Designing a minibinder for DNA polymerase III subunit psi

The target is DNA polymerase III subunit psi: MIIVAEQKPTQKIYYDILNAIHITEEQVLFLTPQQLIIPADEIKTVIWFIDITLDESWVNPLTIQTTSLDQLAKTPQQKRQLWQKLCQYENHFHPDRT

The starting binder is: SAREAVASALRQANPRERRLIRRLVRVVERGARRHGLSPGEAERIMMLFAPLALAVAKTVDDPDEAEDIVRRAFRALVLN

Predicted structure:
């Protein structure tokens, strides 16, 4: 899984989400927006943009965009919707981790 | 070609960044060899990773952190 944000997430909600979908920190690539220069069509795994505005080049089924983690922590419905969406992609996380 | 992509990245870098880019390129080369990528696959992967190496070299001061980013990127993009 790839995570794109201005700063690496450290909030409890972030770790709770990773645990819920059975992702370890070793399976996460964190990039800042300045480091994300990989063409969108080369992304074969789930990519999660946290509090980042997307352009139309990121229209694909593996792209997830949310508000800040602090805002997600305050909004249980949004947190549950995110978790449900990530569960749809669980096969991308586990079929052959390598 | 992979040689041209790496050369282009090096031209856009200062001396410190170039040293780091060369380290990051070696990480990709070792990954490709370790996982038995064909010469064509290795060339395509290096063409993909040369711009990433430049971006990481310009934004990360710690070489060990930079290499970790590139290793994780190799797992995510090449190994899935």
């Amino acid at each position: 899984m790839i995570i794109v944000a201005e700063q690496k997430p450290t909030q409890k909600i972030y770790y709770d989400i990773l645990n819920a979908i059975h992702i370890t920190e070793e399976q996460v690539l964190f990039l800042t927006p300045q480091q994300l220069i990989i063409p969108a069509d080369e992304i074969k795994t789930v990519i999660w943009f946290i509090d980042i505005t997307l352009d139309e080049s990121w229209v694909n089924p593996l792209t997830i965009q949310t508000t800040s983690l602090d805002q997600l922590a305050k909004t249980p419905q949004q947190k549950r919707q995110l978790w449900q969406k990530l569960c749809q992609y669980e096969n991308h996380f586990h079929p052959d981790r390598t | 070609s992979a040689r041209e992509a790496v050369a282009s990245a090096l031209r856009q870098a200062n001396p410190r960044e170039r040293r780091l880019i060369r380290r990051l390129v070696r990480v990709v080369e070792r990954g490709a060899r370790r996982h038995g990528l064909s010469p064509g696959e290795a060339e395509r992967i290096m063409m993909l990773f040369a711009p990433l190496a430049l971006a990481v070299a310009k934004t990360v001061d710690d070489p060990d952190e930079a290499e970790d980013i590139v290793r994780r990127a190799f797992r995510a993009l090449v190994l899935n």

All structures and outcomes here are computed predictions, with nothing measured in a laboratory.

What do Arg44His and Pro51Phe, both in the binder's third helix, do to the starting design? Predicted binding stays about the same. His44 trades arginine's salt bridge with target Glu42 for a hydrogen bond, and Phe51 rests against target Ile37 as proline did. Both positions keep their partners, which may explain the tie. The starting design remains the parent, the best design so far.

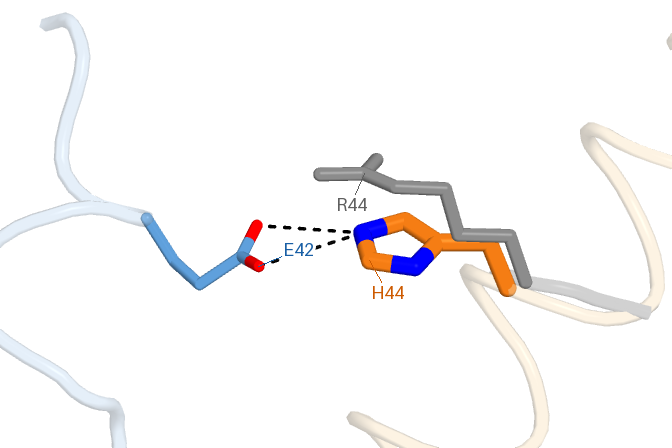
Arg44His beside target Glu42, with the old side chain in gray, the new one in orange and the target in blue. Only one of the repeated predictions is pictured each time, with dashes for its possible hydrogen bonds; only those that persist from model to model count as bonds in the text.

How does the parent respond to Leu52Phe in helix 3 and Arg72Lys in helix 4? The pair is predicted to strengthen binding and is carried forward. Leu52 only grazed the target, whereas Phe52 packs against target Leu31, Gln35 and Ile38, and binder Leu48 now reaches target Pro39. Lys72 keeps arginine's hydrogen bond to the target backbone at Val28 but loses those at Glu25 and Glu26. The ring's fuller contact with a largely hydrophobic patch is the likelier benefit, though the replacements are not separated.

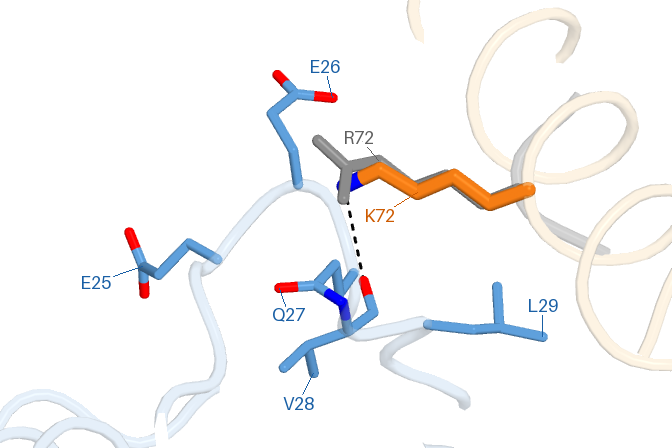
Arg72Lys alongside target residues Glu25 to Leu29.

What follows from Ala53Leu in helix 3 and Ala76Asn in helix 4? This variant is predicted to strengthen binding and becomes the parent. Where alanine made only glancing contact, Asn76 hydrogen-bonds to the backbone of target Met1 and leans on target Ile2, although binder Lys72 loses its bond to target Val28. Position 53 has no lasting target contact before or after, but an effect on the binder's own fold is possible.

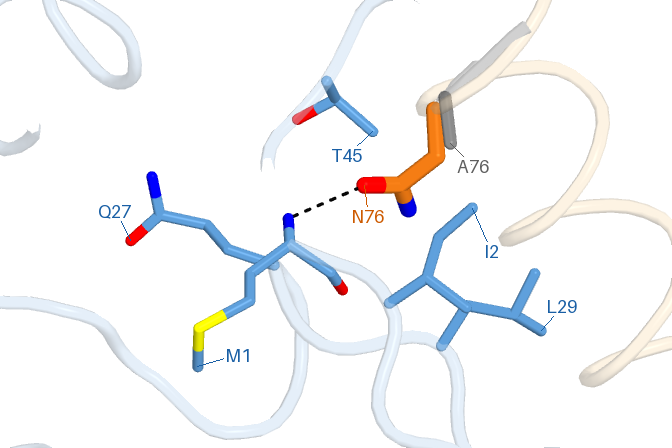
Ala76Asn with target Met1, Ile2, Leu29 and Thr45.

What happens with Phe52Asn and Thr59Glu, both in helix 3? They are predicted to weaken binding greatly and are dropped. The variant cannot be placed reliably on the target, so only the old contacts offer clues. Small, polar asparagine is probably a poor substitute for a ring against target Leu31 and Ile38, and glutamate may disturb the hydrogen bond that Thr59 made with target Gln35.

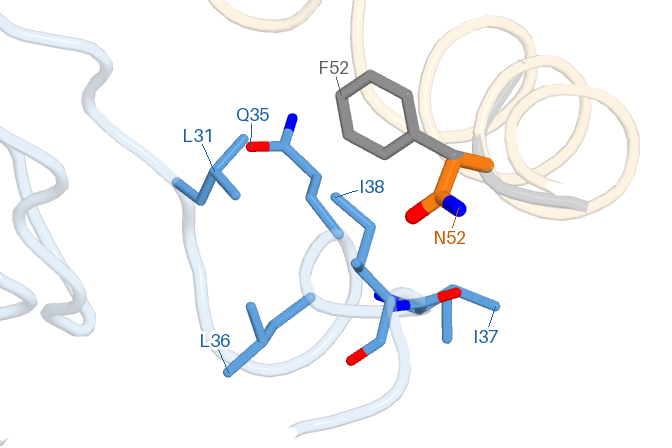
Phe52Asn laid onto the parent's pose, near target Leu31, Gln35 and Ile38.

What if Phe52Leu and Asn76Ala restore two starting residues? Binding is predicted to weaken, so the parent stands. Both smaller side chains merely brush the target, giving up the ring's packing and the bond to target Met1. Binder Pro51 gains contact with target Ile37, but binder Thr59 and Lys72 lose packing on target Gln35 and Glu26, respectively. At least one of Phe52 and Asn76 evidently contributes.

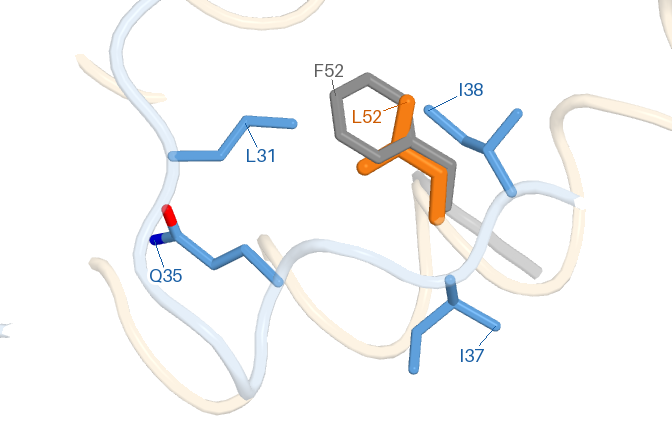
Phe52Leu facing target Leu31, Gln35, Ile37 and Ile38.

How does Phe52Asn fare alongside Ala73Val in helix 4? The combination is predicted to weaken binding sharply and is discarded. No dependable bound arrangement emerges. Valine might crowd target Leu29, which Ala73 touched, but both variants carrying Asn52 fare alike, pointing to the loss of the hydrophobic ring as a shared cause.

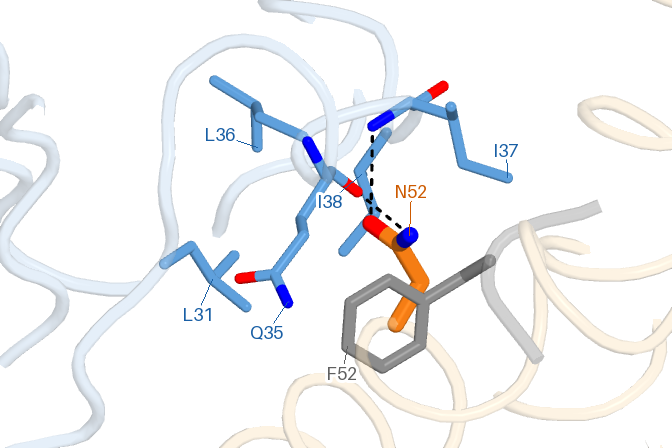
Phe52Asn with target Leu31 and Gln35 to Ile38.

Do Thr59Ser and Asn80Gln, the latter at the binder's tail, make a difference? Predicted binding is essentially unchanged, and the parent is kept. Ser59 preserves both the hydrogen bond and the packing with target Gln35, suggesting that threonine's methyl group is dispensable. Gln80 only skims target Lys44, which Asn80 lay against, at no evident cost.

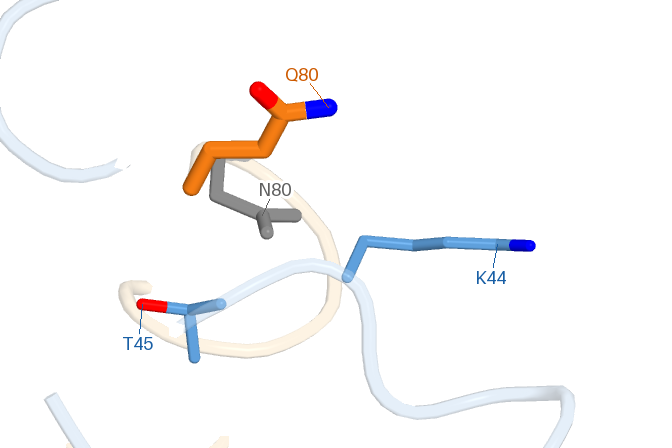
Asn80Gln near target Lys44 and Thr45.

What comes of Lys72Arg with Asn76Ile, a turn apart on helix 4? Binding is predicted to hold level, and the variant is not adopted. Arg72 hydrogen-bonds to the target backbone at Glu25 and Val28, in place of lysine's packing on target Glu26 and Leu29. Ile76 sits against target Ile2 and Leu29 but gives up the bond to target Met1. The gains and losses may cancel.

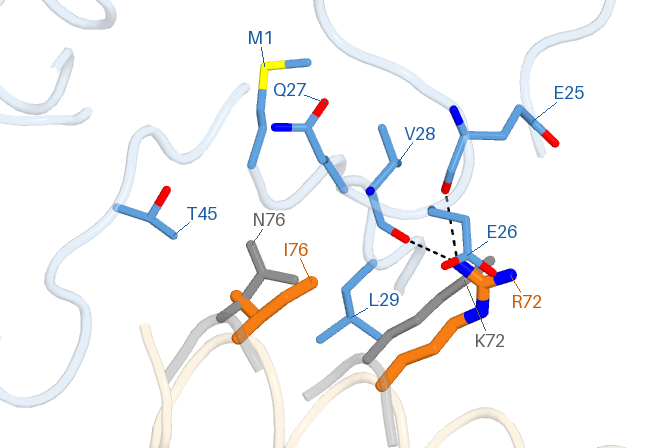
Asn76Ile and Lys72Arg with target Met1, Glu25 to Leu29, and Thr45.

What comes of Lys72Arg with Asn76Glu? These replacements are predicted to strengthen binding, giving a new parent. Arg72, whose guanidinium group offers several hydrogen-bond donors, engages the target backbone at Glu25, Glu26 and Val28 while packing on Glu26 and Leu29. Glu76 keeps asparagine's contacts with target Met1 and Ile2 and adds a hydrogen bond to target Thr45. The previous variant differs only at position 76, so with Arg72 present, glutamate is favored over isoleucine.

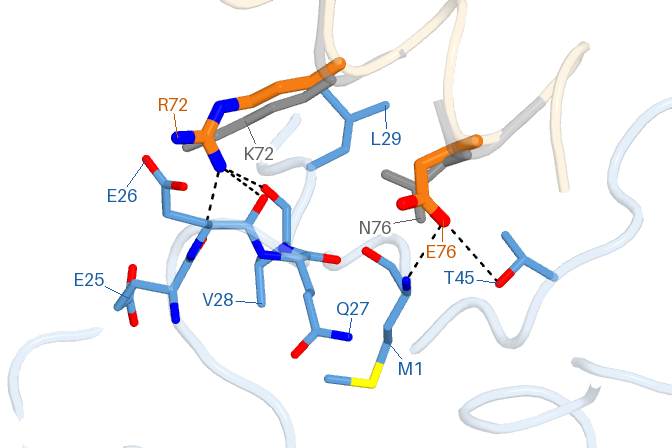
Lys72Arg and Asn76Glu with target Met1, Glu25 to Leu29, and Thr45.

Where do Ala32Met in helix 2 and Glu76Ile lead? They are predicted to weaken binding and are left behind. Neither residue at position 32 makes steady contact with the target. Ile76 nestles against target Ile2, Leu29 and Thr45, but its side chain cannot form glutamate's hydrogen bonds, a likely reason for the decline. Binder Arg72 also loses its packing, and binder Asn80 its hydrogen bond to target Thr45.

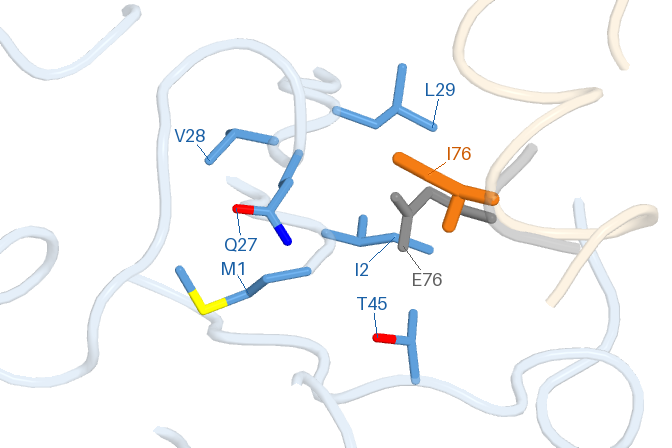
Glu76Ile among target Met1, Ile2, Leu29 and Thr45.

How about Ala73Thr with Glu76Leu? Binding is predicted to weaken, and the parent stays. Thr73 meets target Leu29 more fully than alanine did, and Leu76 touches it too. However, the bonds from Glu76 to target Met1 and Thr45 disappear, as does that from binder Asn80 to Thr45. Extra packing seems not to repay the lost polar contacts.

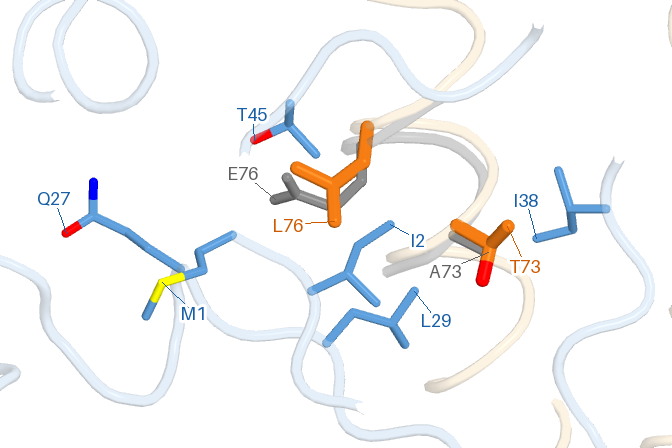
Glu76Leu and Ala73Thr near target Met1, Ile2, Leu29 and Thr45.

What is the effect of Phe52Leu with Ala55Leu, a turn further along helix 3? The pair is predicted to weaken binding severely and is set aside, with no trustworthy complex to inspect. Leucine at 52 made only light contact in earlier designs. Ala55 lay close to target Gln34, Gln35 and Ile37, so a bulkier residue there may not fit.

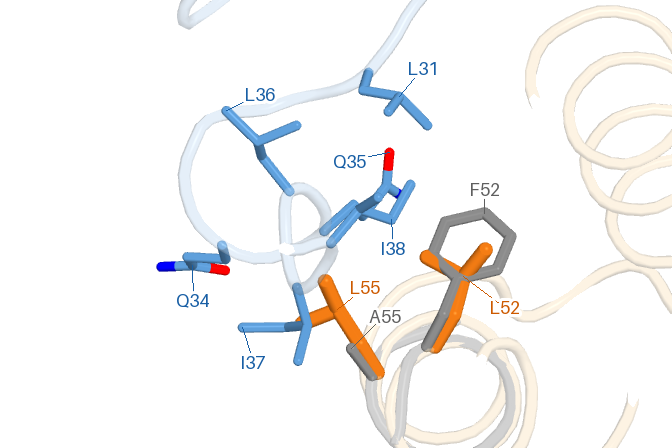
Ala55Leu and Phe52Leu laid onto the parent's pose, by target Leu31 and Gln34 to Ile38.

What do Phe52Trp and Glu76Ala do together? They are predicted to weaken binding greatly, so neither is kept. The binder's placement becomes uncertain. Tryptophan may be too large for the patch around target Leu31 and Ile38, while alanine has no side-chain group to bond with target Met1 or Thr45. Either replacement could be responsible.

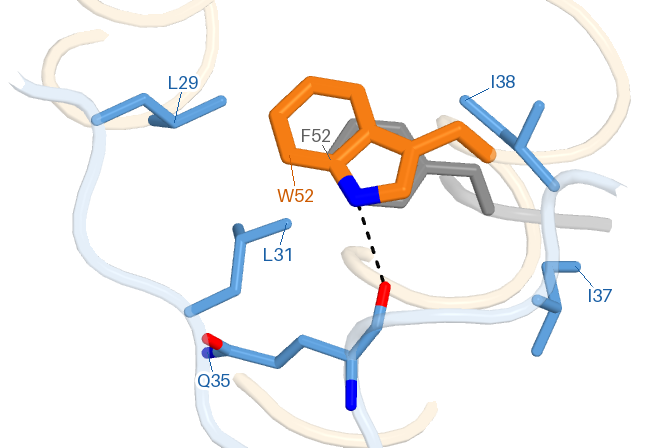
Phe52Trp facing target Leu29, Leu31, Gln35 and Ile38.

How does a variant with Thr59Ser and Arg72Trp compare? Binding is predicted to weaken steeply, leaving the parent in place. No convincing docked structure is found. Since Ser59 was tolerated earlier, suspicion falls on Trp72, whose rigid ring is unlikely to reproduce arginine's hydrogen bonds to the target backbone.

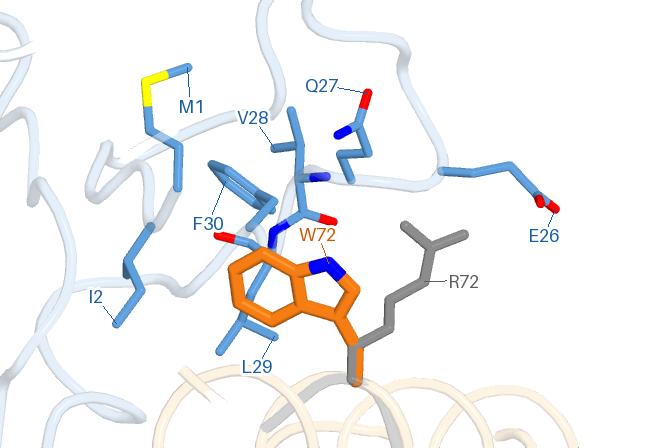
Arg72Trp laid onto the parent's pose, near target Met1, Ile2 and Glu26 to Phe30.

What results from Phe52Met and Arg72Tyr? This variant is predicted to weaken binding by a wide margin and is not retained. Its position on the target is unresolved. Flexible methionine may cover target Leu31 and Ile38 less well than a ring, and tyrosine lacks arginine's array of donors, but their effects cannot be told apart.

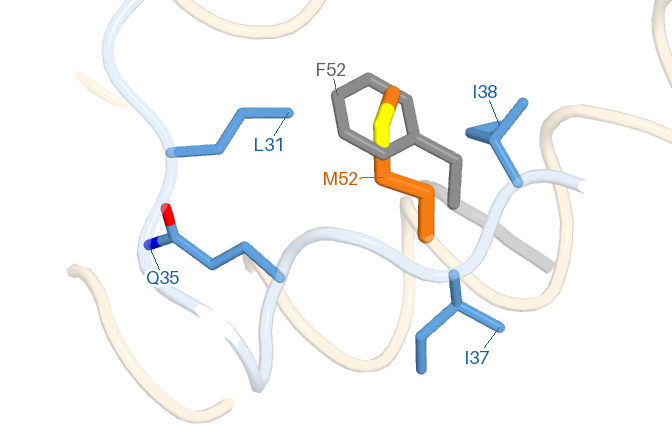
Phe52Met with target Leu31, Gln35, Ile37 and Ile38.

What if helix 4 receives Arg72Phe and Leu77Met? The replacements are predicted to weaken binding heavily and are dropped, with no reliable complex to show the new contacts. A phenylalanine ring cannot make arginine's bonds to the target backbone, and methionine may alter the fit Leu77 had against target Ile38 and Ile43. Each aromatic residue tried at 72 accompanies a large loss, though always with a second replacement.

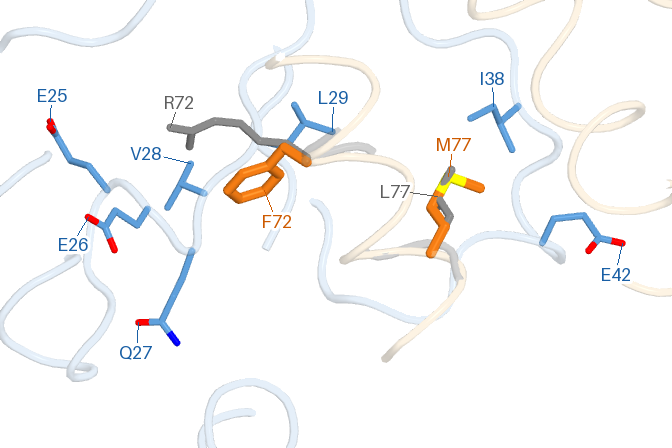
Arg72Phe and Leu77Met with target Glu25 to Leu29, Ile38 and Glu42.

How do Arg44Met and Leu48Met in helix 3 play out? They are predicted to weaken binding greatly, and the parent remains. Uncharged Met44 forfeits the salt bridge to target Glu42 and finds no steady partner. Met48 still touches Glu42 but loses leucine's contact with target Pro39, and binder Asn80 no longer bonds to target Thr45. Since the His44 variant kept a hydrogen bond and held level, Glu42 may need a polar partner more than a full charge.

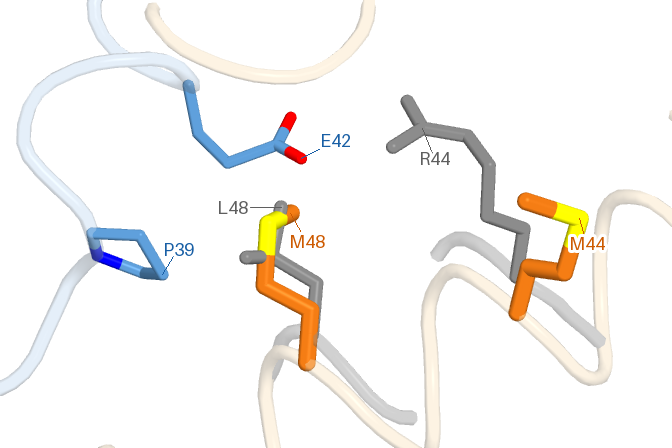
Leu48Met and Arg44Met beside target Pro39 and Glu42.

What happens with Ala73Met and Glu76Asp? Binding is predicted to weaken sharply, and the variant is set aside. Met73 gains packing on target Ile2 and Leu29, but Asp76 only rests against target Thr45, without glutamate's hydrogen bonds. Binder Arg72 loses its bonds to target Glu25 and Glu26, and binder Thr59 its packing on target Gln35. Aspartate may be too short, or methionine may wedge the helix away.

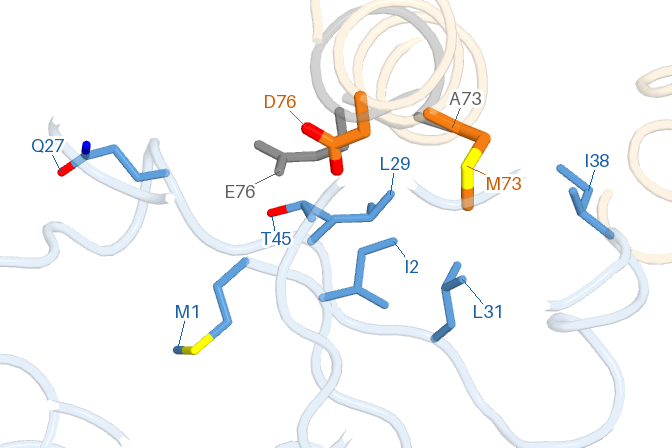
Glu76Asp and Ala73Met among target Met1, Ile2, Leu29 and Thr45.

The best design overall carries Leu52Phe, Ala53Leu and Ala76Glu, with Arg72 restored, and is predicted to bind far more strongly than the start, through a confidently modelled interface.

Its sequence is: SAREAVASALRQANPRERRLIRRLVRVVERGARRHGLSPGEAERIMMLFAPFLLAVAKTVDDPDEAEDIVRRAFRELVLN

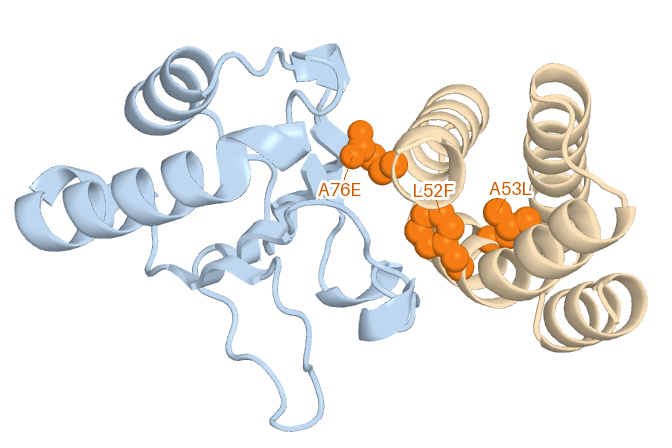
The final complex, with the target in pale blue, the binder in pale orange and side chains that differ from the start as orange spheres.

Against this target, the predictions favor a binder whose third and fourth helices combine hydrophobic packing with well-placed hydrogen bonds. On helix 3, they favor phenylalanine at 52 against target Leu31, Gln35 and Ile38, a small hydroxyl-bearing residue at 59 for target Gln35, leucine at 48 by target Pro39, and a polar partner at 44 for target Glu42. On helix 4, they favor arginine at 72 for the target backbone at Glu25, Glu26 and Val28, and glutamate at 76 to reach target Met1 and Thr45. Binder Leu77 covers target Ile38 and Ile43, while binder Arg75 and Asn80 add hydrogen bonds to the target's Glu26 backbone and Thr45, respectively.

The predictions disfavor smaller or polar residues at 52, aromatic rings at 72, hydrophobic or shorter substitutes for Glu76, and methionines together at 44 and 48. Extra bulk at 52, 55 or 73 is also suspect. Because the replacements come in pairs, the patterns that recur at 52, 72 and 76 are the best supported.